Substitutions in a minibinder against Capnocytophaga RecA

The target is the recombinase RecA from Capnocytophaga, possibly a single domain of it: MSFTTQQRKELTALKGIGDVFVTRLEQMGLDSVDKLAEASVDFILSAGAAITKSTCYKNSPQARKAAEEAIYWATEKLKKENVT

The starting design is a minibinder of 76 residues: SEMTYEELEAYGYEYGFDGEKPTLETIKKYYSPEDIKLLKELAKNEEKFLKFVKELFDDEDSIAVMVAYGRIILQL

Computed backbone of the complex, before any changes:
């Protein structure tokens, strides 16, 4: 499963999020808006550290902010879908 | 399109990350002694350090601030 082209475009428009980050979300199983909205920051960071083989990644404020922004995007996406 | 190492460094110093400027105190706030040791060794070679940073991040803001961190760490 994977994010749609439009969803990927929206995610990569977020500050601190590029195509590699989105691919990592898919690799760790967070490959839909529903799953991403339910994810924890710590899970994303730990799984990202495993993929990048680096504690520098999970300790970085950039990785934490990216995870927070992605989760926020997903929760807001669900809210918009429920309103309409 | 691609920024030079010097341009990334300048960008990182100017903007920092999320309003937090790159300083030794900021680096120590986030990174363990083990992280700092690795980063310092890698930062001795700009090409090697940039390759490492690009394996972690693919957005220019994150890359730029890490380049600035590397420069600061080298002065430890």
């Amino acid at each position: 499963m994977s994010f749609t082209t439009q969803q990927r475009k929206e995610l990569t428009a977020l500050k601190g999020i590029g195509d590699v980050f989105v691919t990592r979300l898919e690799q760790m199983g967070l490959d839909s808006v529903d799953k991403l909205a339910e994810a924890s920051v710590d899970f994303i960071l730990s799984a990202g550290a495993a993929i990048t083989k680096s504690t520098c990644y999970k300790n970085s404020p950039q990785a934490r902010k990216a995870a927070e922004e992605a989760i926020y995007w997903a929760t807001e996406k669900l809210k918009k879908e429920n309103v309409t | 399109s691609e920024m030079t190492y010097e341009e990334l460094e300048a960008y990182g110093y100017e903007y920092g990350f999320d309003g937090e400027k790159p300083t030794l105190e900021t680096i120590k706030k986030y990174y363990s002694p083990e992280d700092i040791k690795l980063l310092k060794e890698l930062a001795k070679n700009e090409e090697k350090f940039l390759k490492f940073v690009k394996e972690l991040f693919d957005d220019e803001d994150s890359i730029a601030v890490m380049v600035a961190y590397g420069r600061i760490i080298l002065q430890l």

The site has two main parts. One runs from target K15 to R24, where a glycine-containing loop leads into a helix. The other runs from target T52 to K65 and offers the side chains of C56, Y57 and P61 among polar neighbors such as N59, S60 and Q62.

All structures and binding effects here are computed rather than measured, and they may be mistaken. Each round makes substitutions in the parent, the best binder design so far, and is judged against it.

1. Binder loop residue F17 lies against target P61, Q62 and K65, while binder D59, in another loop, touches target G16. What do F17W and D59S do together? The pair is predicted to be severely damaging, and the starting design remains the parent. The variant cannot be placed reliably on the target. Tryptophan may be too bulky here, but losing the aspartate could also be responsible.

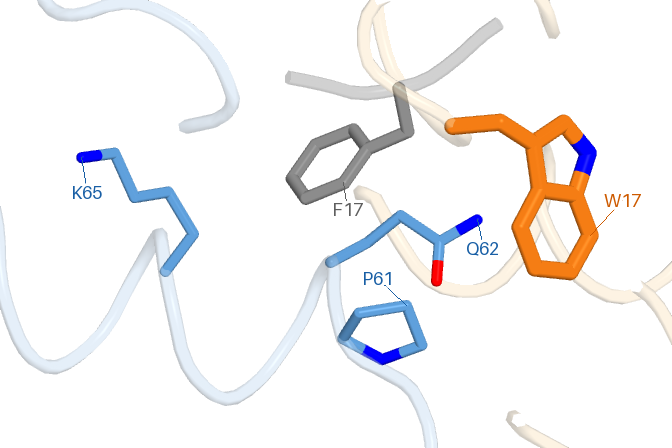
Binder F17W near target P61, Q62 and K65, with the variant laid onto the parent's pose, the old side chain gray, the new one orange and target residues blue. Each close-up shows one of several predicted models, with close polar atoms joined by dashes; only those that persist from model to model count as bonds in the text.

2. Binder L56, in helix 4, rests on target T52 and Y57, and its backbone hydrogen-bonds to target R24. What if L56Q is combined with F17T, at the position facing target P61, Q62 and K65? The combination is predicted to be tolerated, with no clear gain, and is not kept. The glutamine loses target T52 but still touches Y57 and bonds to its backbone. The threonine loses target K65, which forms a salt bridge with binder D18. The two substitutions could be individually neutral or could offset each other.

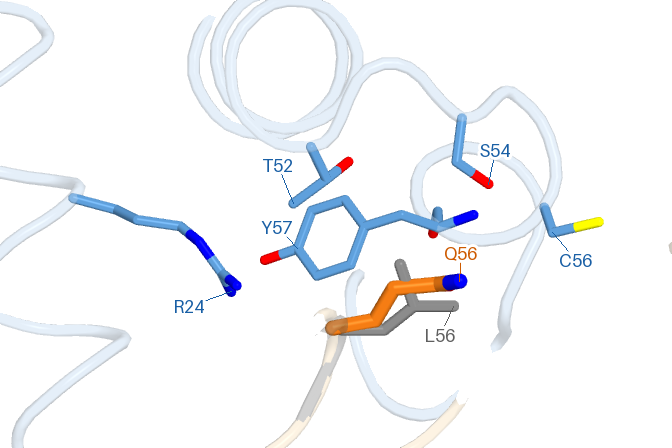
Binder L56Q beside target R24, T52, S54, C56 and Y57.

3. Binder Y31 contacts target C56, N59 and S60, and binder D58 hydrogen-bonds to the backbone of target G18, D19 and V20. How do the loop substitutions Y31H and D58L fare? They give a poorer predicted binder. Histidine keeps the tyrosine's partners, whereas leucine stays in contact but makes none of the aspartate's hydrogen bonds. That loss is a plausible cause, though it is not tested alone.

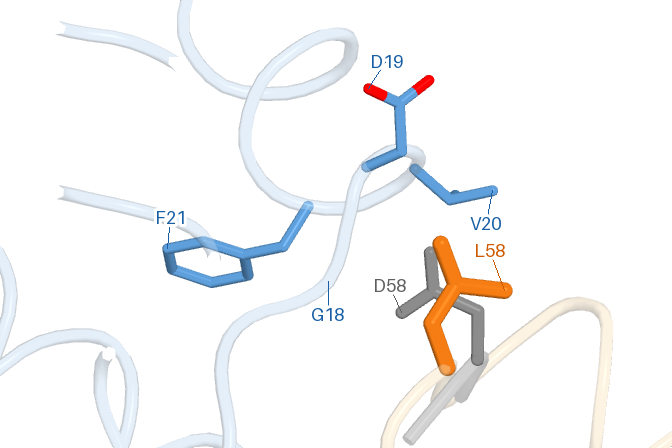
Binder D58L beside target G18, D19, V20 and F21.

4. In helix 2, binder Y30 leans on target P61. What follows from Y30Q? The substitution is computed to be unfavorable. Glutamine still reaches the proline, but probably covers it less well than a flat aromatic ring does.

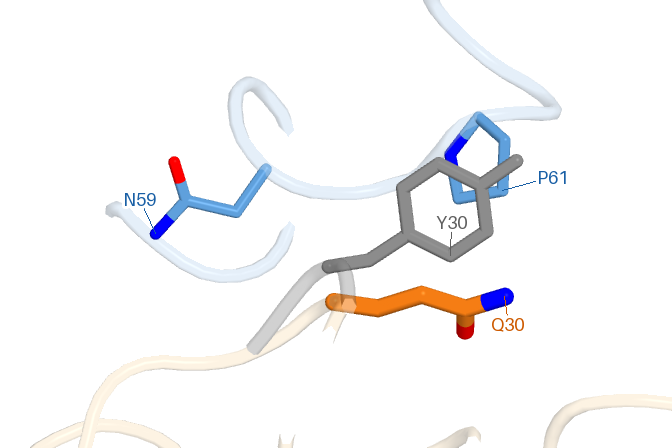
Binder Y30Q with target N59 and P61.

5. Binder loop residue D18 only grazes target K65. Does D18S make a difference? It is predicted to be neutral, so the parent stays. Serine has no consistent contact with the target, and the aspartate apparently contributes little in this parent.

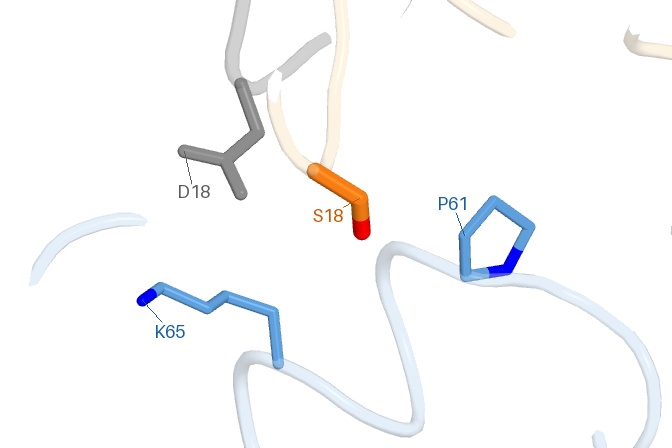
Binder D18S near target P61 and K65.

6. What happens when L56D puts aspartate in place of the binder leucine that meets target T52 and Y57? The result is a much poorer predicted binder, with no dependable bound arrangement. A short, charged side chain probably cannot replace leucine's nonpolar contact, and it is costly to shield from water.

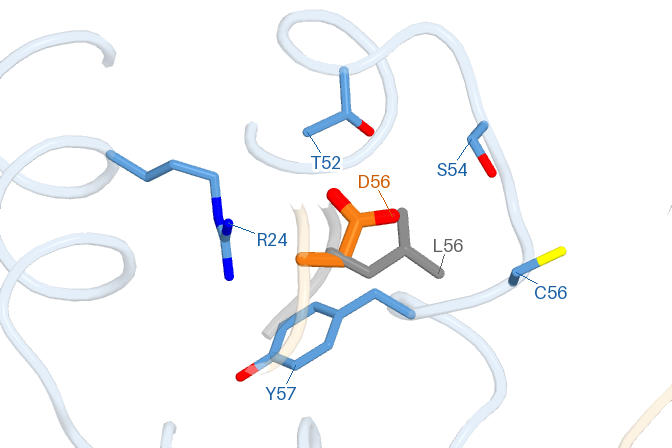
Binder L56D with target R24, T52, C56 and Y57.

7. How does L56S fare at the same binder position, against target T52 and Y57? It is computed to be strongly unfavorable, and the binder's placement becomes uncertain. Serine is uncharged, which suggests that losing leucine's size and nonpolar surface is enough to do harm.

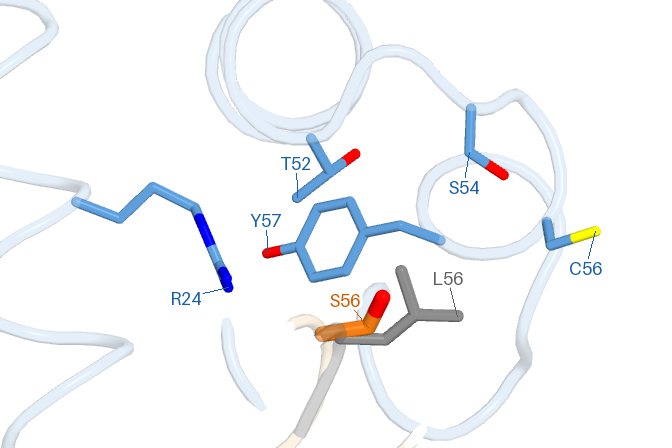
Binder L56S with target R24, T52, C56 and Y57.

8. F17P replaces the binder's aromatic ring beside target P61, Q62 and K65 with proline. What is the effect? It is predicted to be advantageous, and this variant becomes the parent. Proline keeps the same partners, while binder D18 gains a salt bridge to target K65 but also comes near the like-charged target E68. The same bridge appears in round 2 without a net gain, so the benefit may come more from proline's compact shape or its stiffening of the loop.

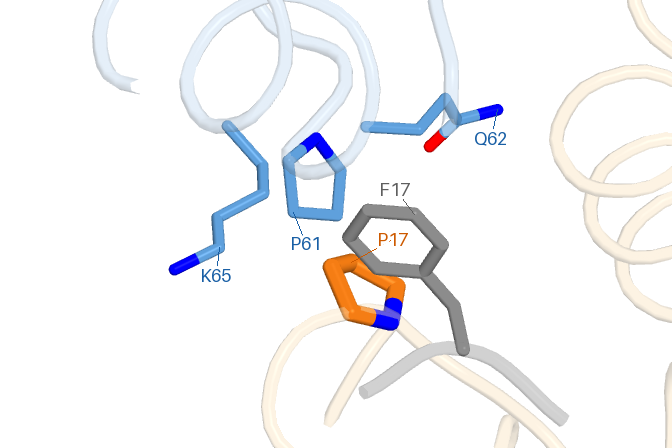
Binder F17P against target P61, Q62 and K65.

9. With F17P in place, what does L56E do to the binder, whose leucine still lies on target T52 and Y57? It is predicted to be highly damaging. Glutamate keeps those contacts and adds hydrogen bonds to target S54 and the Y57 backbone, but binder P17 loses target Q62 and K65. Since glutamine is tolerated in the round 2 pair, the cost of partly burying a charge may outweigh the new bonds.

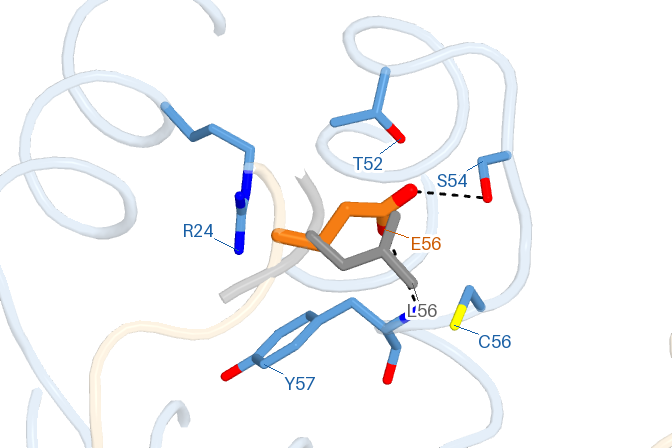
Binder L56E among target R24, T52, S54, C56 and Y57.

10. In the parent, binder D61 of helix 5 forms a salt bridge with target K15. What comes of D61Q? The change is predicted to be tolerated, though it is not adopted. Glutamine only brushes target K15 and G16. The bridge seems to be worth little, as is common for charge pairs exposed to water.

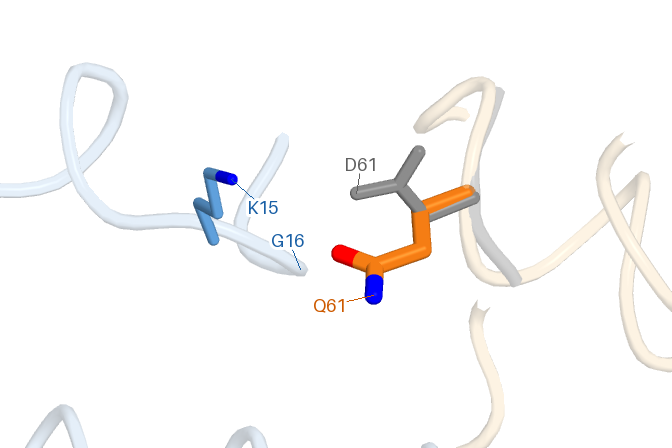
Binder D61Q near target K15 and G16.

11. Binder Y11, in helix 1, has only marginal contact with target K15. How does Y11R compare? Predicted binding is essentially unchanged, and the parent stays. Arginine finds no lasting partner on the target, the bridge from binder D61 to target K15 disappears, and binder M66 leaves target Q62. These contacts appear dispensable.

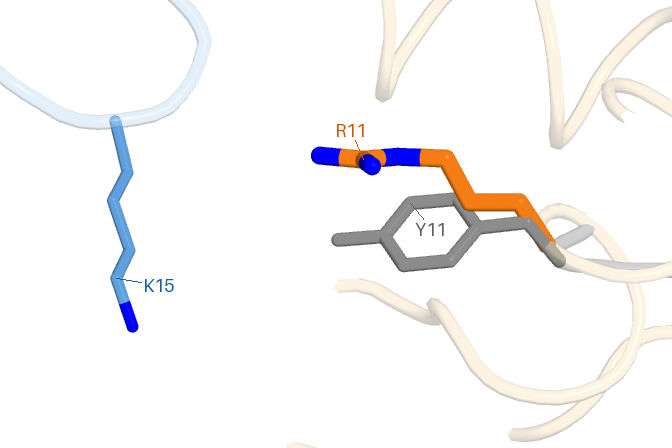
Binder Y11R near target K15.

12. Binder Y30 touches target P61, and binder L56 touches target T52 and Y57. What do Y30H and L56Y produce? Together they are computed to be very unfavorable. Both positions keep their partners, and the new tyrosine hydrogen-bonds to target S54, but contacts elsewhere are lost, including binder P17 with target K65. The larger ring may shift the binder, although the histidine could share the blame.

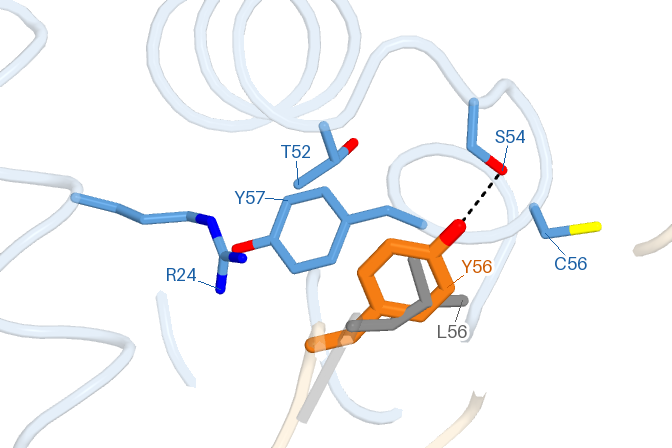
Binder L56Y among target R24, T52, S54, C56 and Y57.

13. The parent's loop residue Y31 lies across target C56, N59 and S60 and hydrogen-bonds to that serine. What does Y31Q do? It makes a poorer predicted binder. Glutamine bonds to target S60 and the C56 backbone but loses N59, and binder D35 also loses its hydrogen bond to target N59. The ring probably supplies a broad contact surface that polar bonds do not replace.

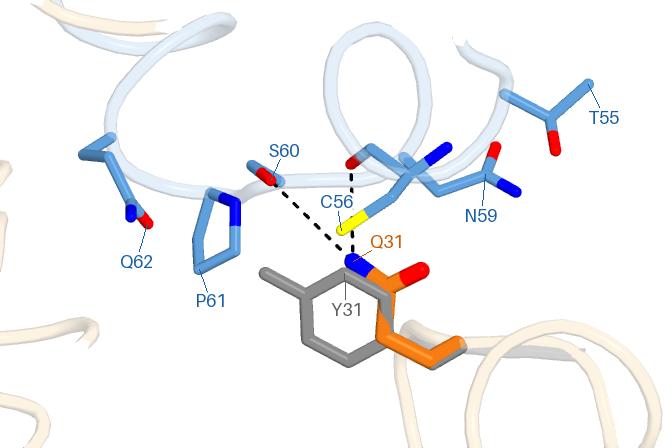
Binder Y31Q with target T55, C56, N59, S60 and P61.

14. Binder loop residue F57 sits among target Y57, S60, Q62 and A63. What is the outcome of F57I? It is predicted to be severely damaging, and no convincing complex emerges. Isoleucine is also hydrophobic, so the likely problem is shape: its shorter, branched side chain may not fill the space the ring occupies.

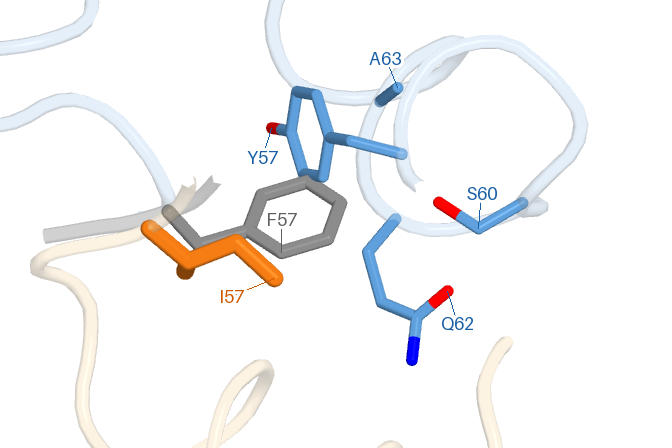
Binder F57I with target Y57, S60, Q62 and A63.

15. Binder S62, in helix 5, touches target Q62 and makes a backbone hydrogen bond to it. What if S62L accompanies L56N, at the binder's contact with target T52 and Y57? This variant is a far poorer predicted binder, with no well-defined position on the target. Asparagine fits the pattern of short polar side chains faring badly at binder position 56, but the effect of S62L cannot be separated.

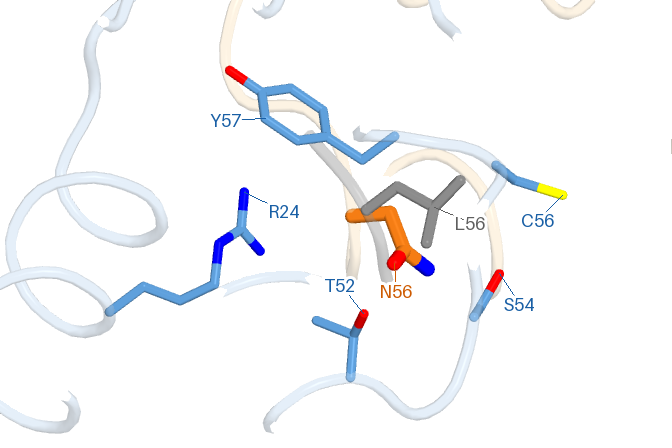
Binder L56N with target R24, T52, C56 and Y57.

16. Binder F52, in helix 4, contacts target C56, while binder D58 bonds to the backbone of target D19 and V20. How do F52V and D58N turn out? The pair is computed to be strongly unfavorable, leaving no trustworthy bound structure. Valine may fall short of the cysteine, and asparagine lacks the negative charge that suits backbone NH groups at the start of a helix. Either or both could matter.

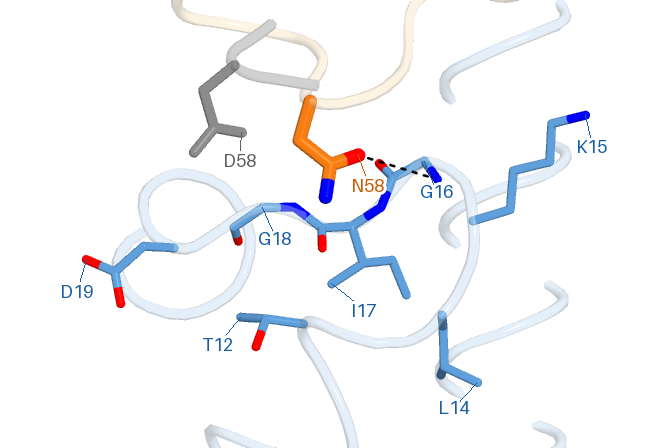
Binder D58N near target K15, G16, I17, G18 and D19.

17. Binder D18 now pairs with target K65 while lying close to target E68, and binder S32 just reaches target N59. What results from the loop substitutions D18G and S32T? They are computed to be favorable, and both pass into the new parent. Glycine gives up the salt bridge, threonine still only skims target N59, and binder Y31 gains contact with target P61. Relief of charge repulsion or a resettling of the loops may help, but neither substitution can be credited alone.

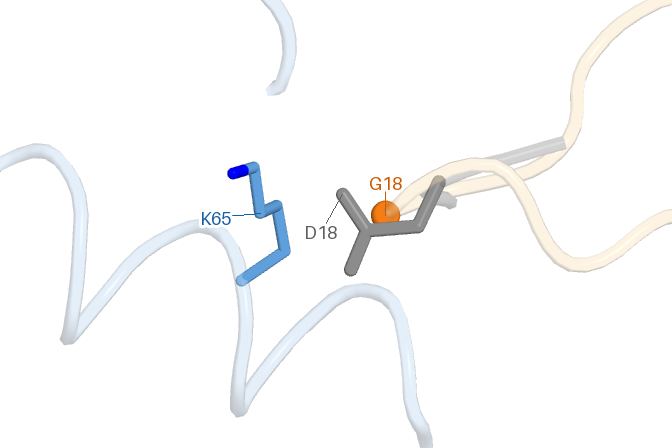
Binder D18G near target K65.

18. In helix 5, binder D61 has its salt bridge with target K15, and binder V65 lightly touches target Q62. What do D61E and V65I bring? They are predicted to be damaging. Glutamate touches the lysine without a salt bridge, isoleucine meets target Q62 more fully, and binder Y31 loses target P61. The bridge is dispensable in rounds 10 and 11, so a shift caused by added bulk seems the likelier explanation.

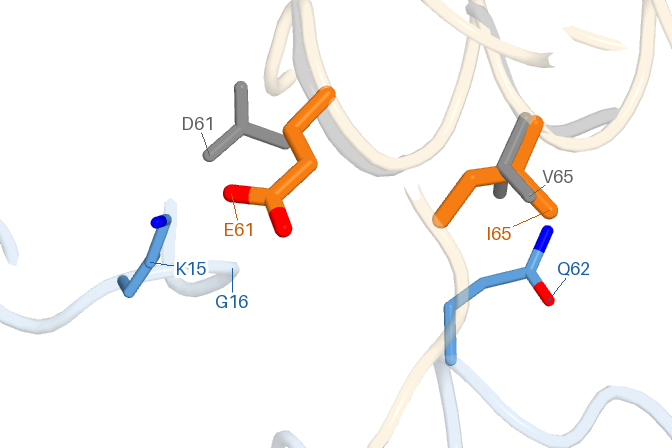
Binder D61E and V65I with target K15, G16 and Q62.

19. Binder F57 contacts target Y57, Q62 and A63, while binder M66, in helix 5, grazes target C56 and Q62. How does the binder fare with F57W and M66Y? It becomes a much poorer predicted binder. Tryptophan keeps the same partners and the new tyrosine hydrogen-bonds to target S60. However, binder L56 loses target Y57, and the backbone bonds from binder E55 to target R24 and from binder S62 to target Q62 vanish. One or both larger side chains may wedge the surfaces apart.

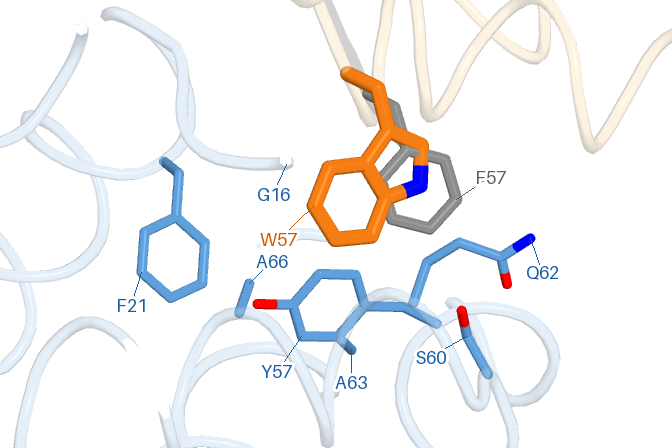
Binder F57W among target F21, Y57, S60, Q62 and A63.

The best design overall comes from round 17 and carries F17P, D18G and S32T. It is a far better predicted binder than the starting design, and its interface is modelled with confidence.

Its sequence is: SEMTYEELEAYGYEYGPGGEKPTLETIKKYYTPEDIKLLKELAKNEEKFLKFVKELFDDEDSIAVMVAYGRIILQL

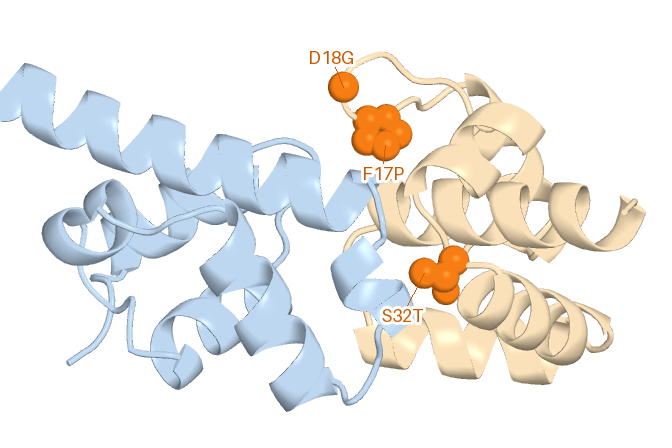
The final complex, with the target pale blue, the binder pale orange and the side chains that differ from the start as orange spheres.

The predictions favor a binder that covers the target's C56 to A63 stretch with closely fitting nonpolar and aromatic side chains. Leucine suits binder position 56, where aspartate, serine and glutamate are each very damaging and only glutamine, within a pair, is tolerated. Phenylalanine suits binder position 57, and tyrosine is preferred to glutamine at binder positions 30 and 31. Binder L39 and F52 also meet target C56, and binder D35 bonds to target T55 and N59, though none of these is tested alone.

At the target's G18 to V20 backbone, the predictions point to aspartate at binder position 58, with the caution that both replacements come in pairs. Beside target P61 and K65, they favor proline at binder position 17, along with the combination of binder G18 and T32. The salt bridges to target K15 and K65 appear optional. The things to avoid are negative charge or short polar side chains at binder position 56, loss of the rings at binder positions 30, 31 and 57, and probably extra bulk in the center of the interface. In these predictions, added hydrogen bonds do not make up for a poorer fit.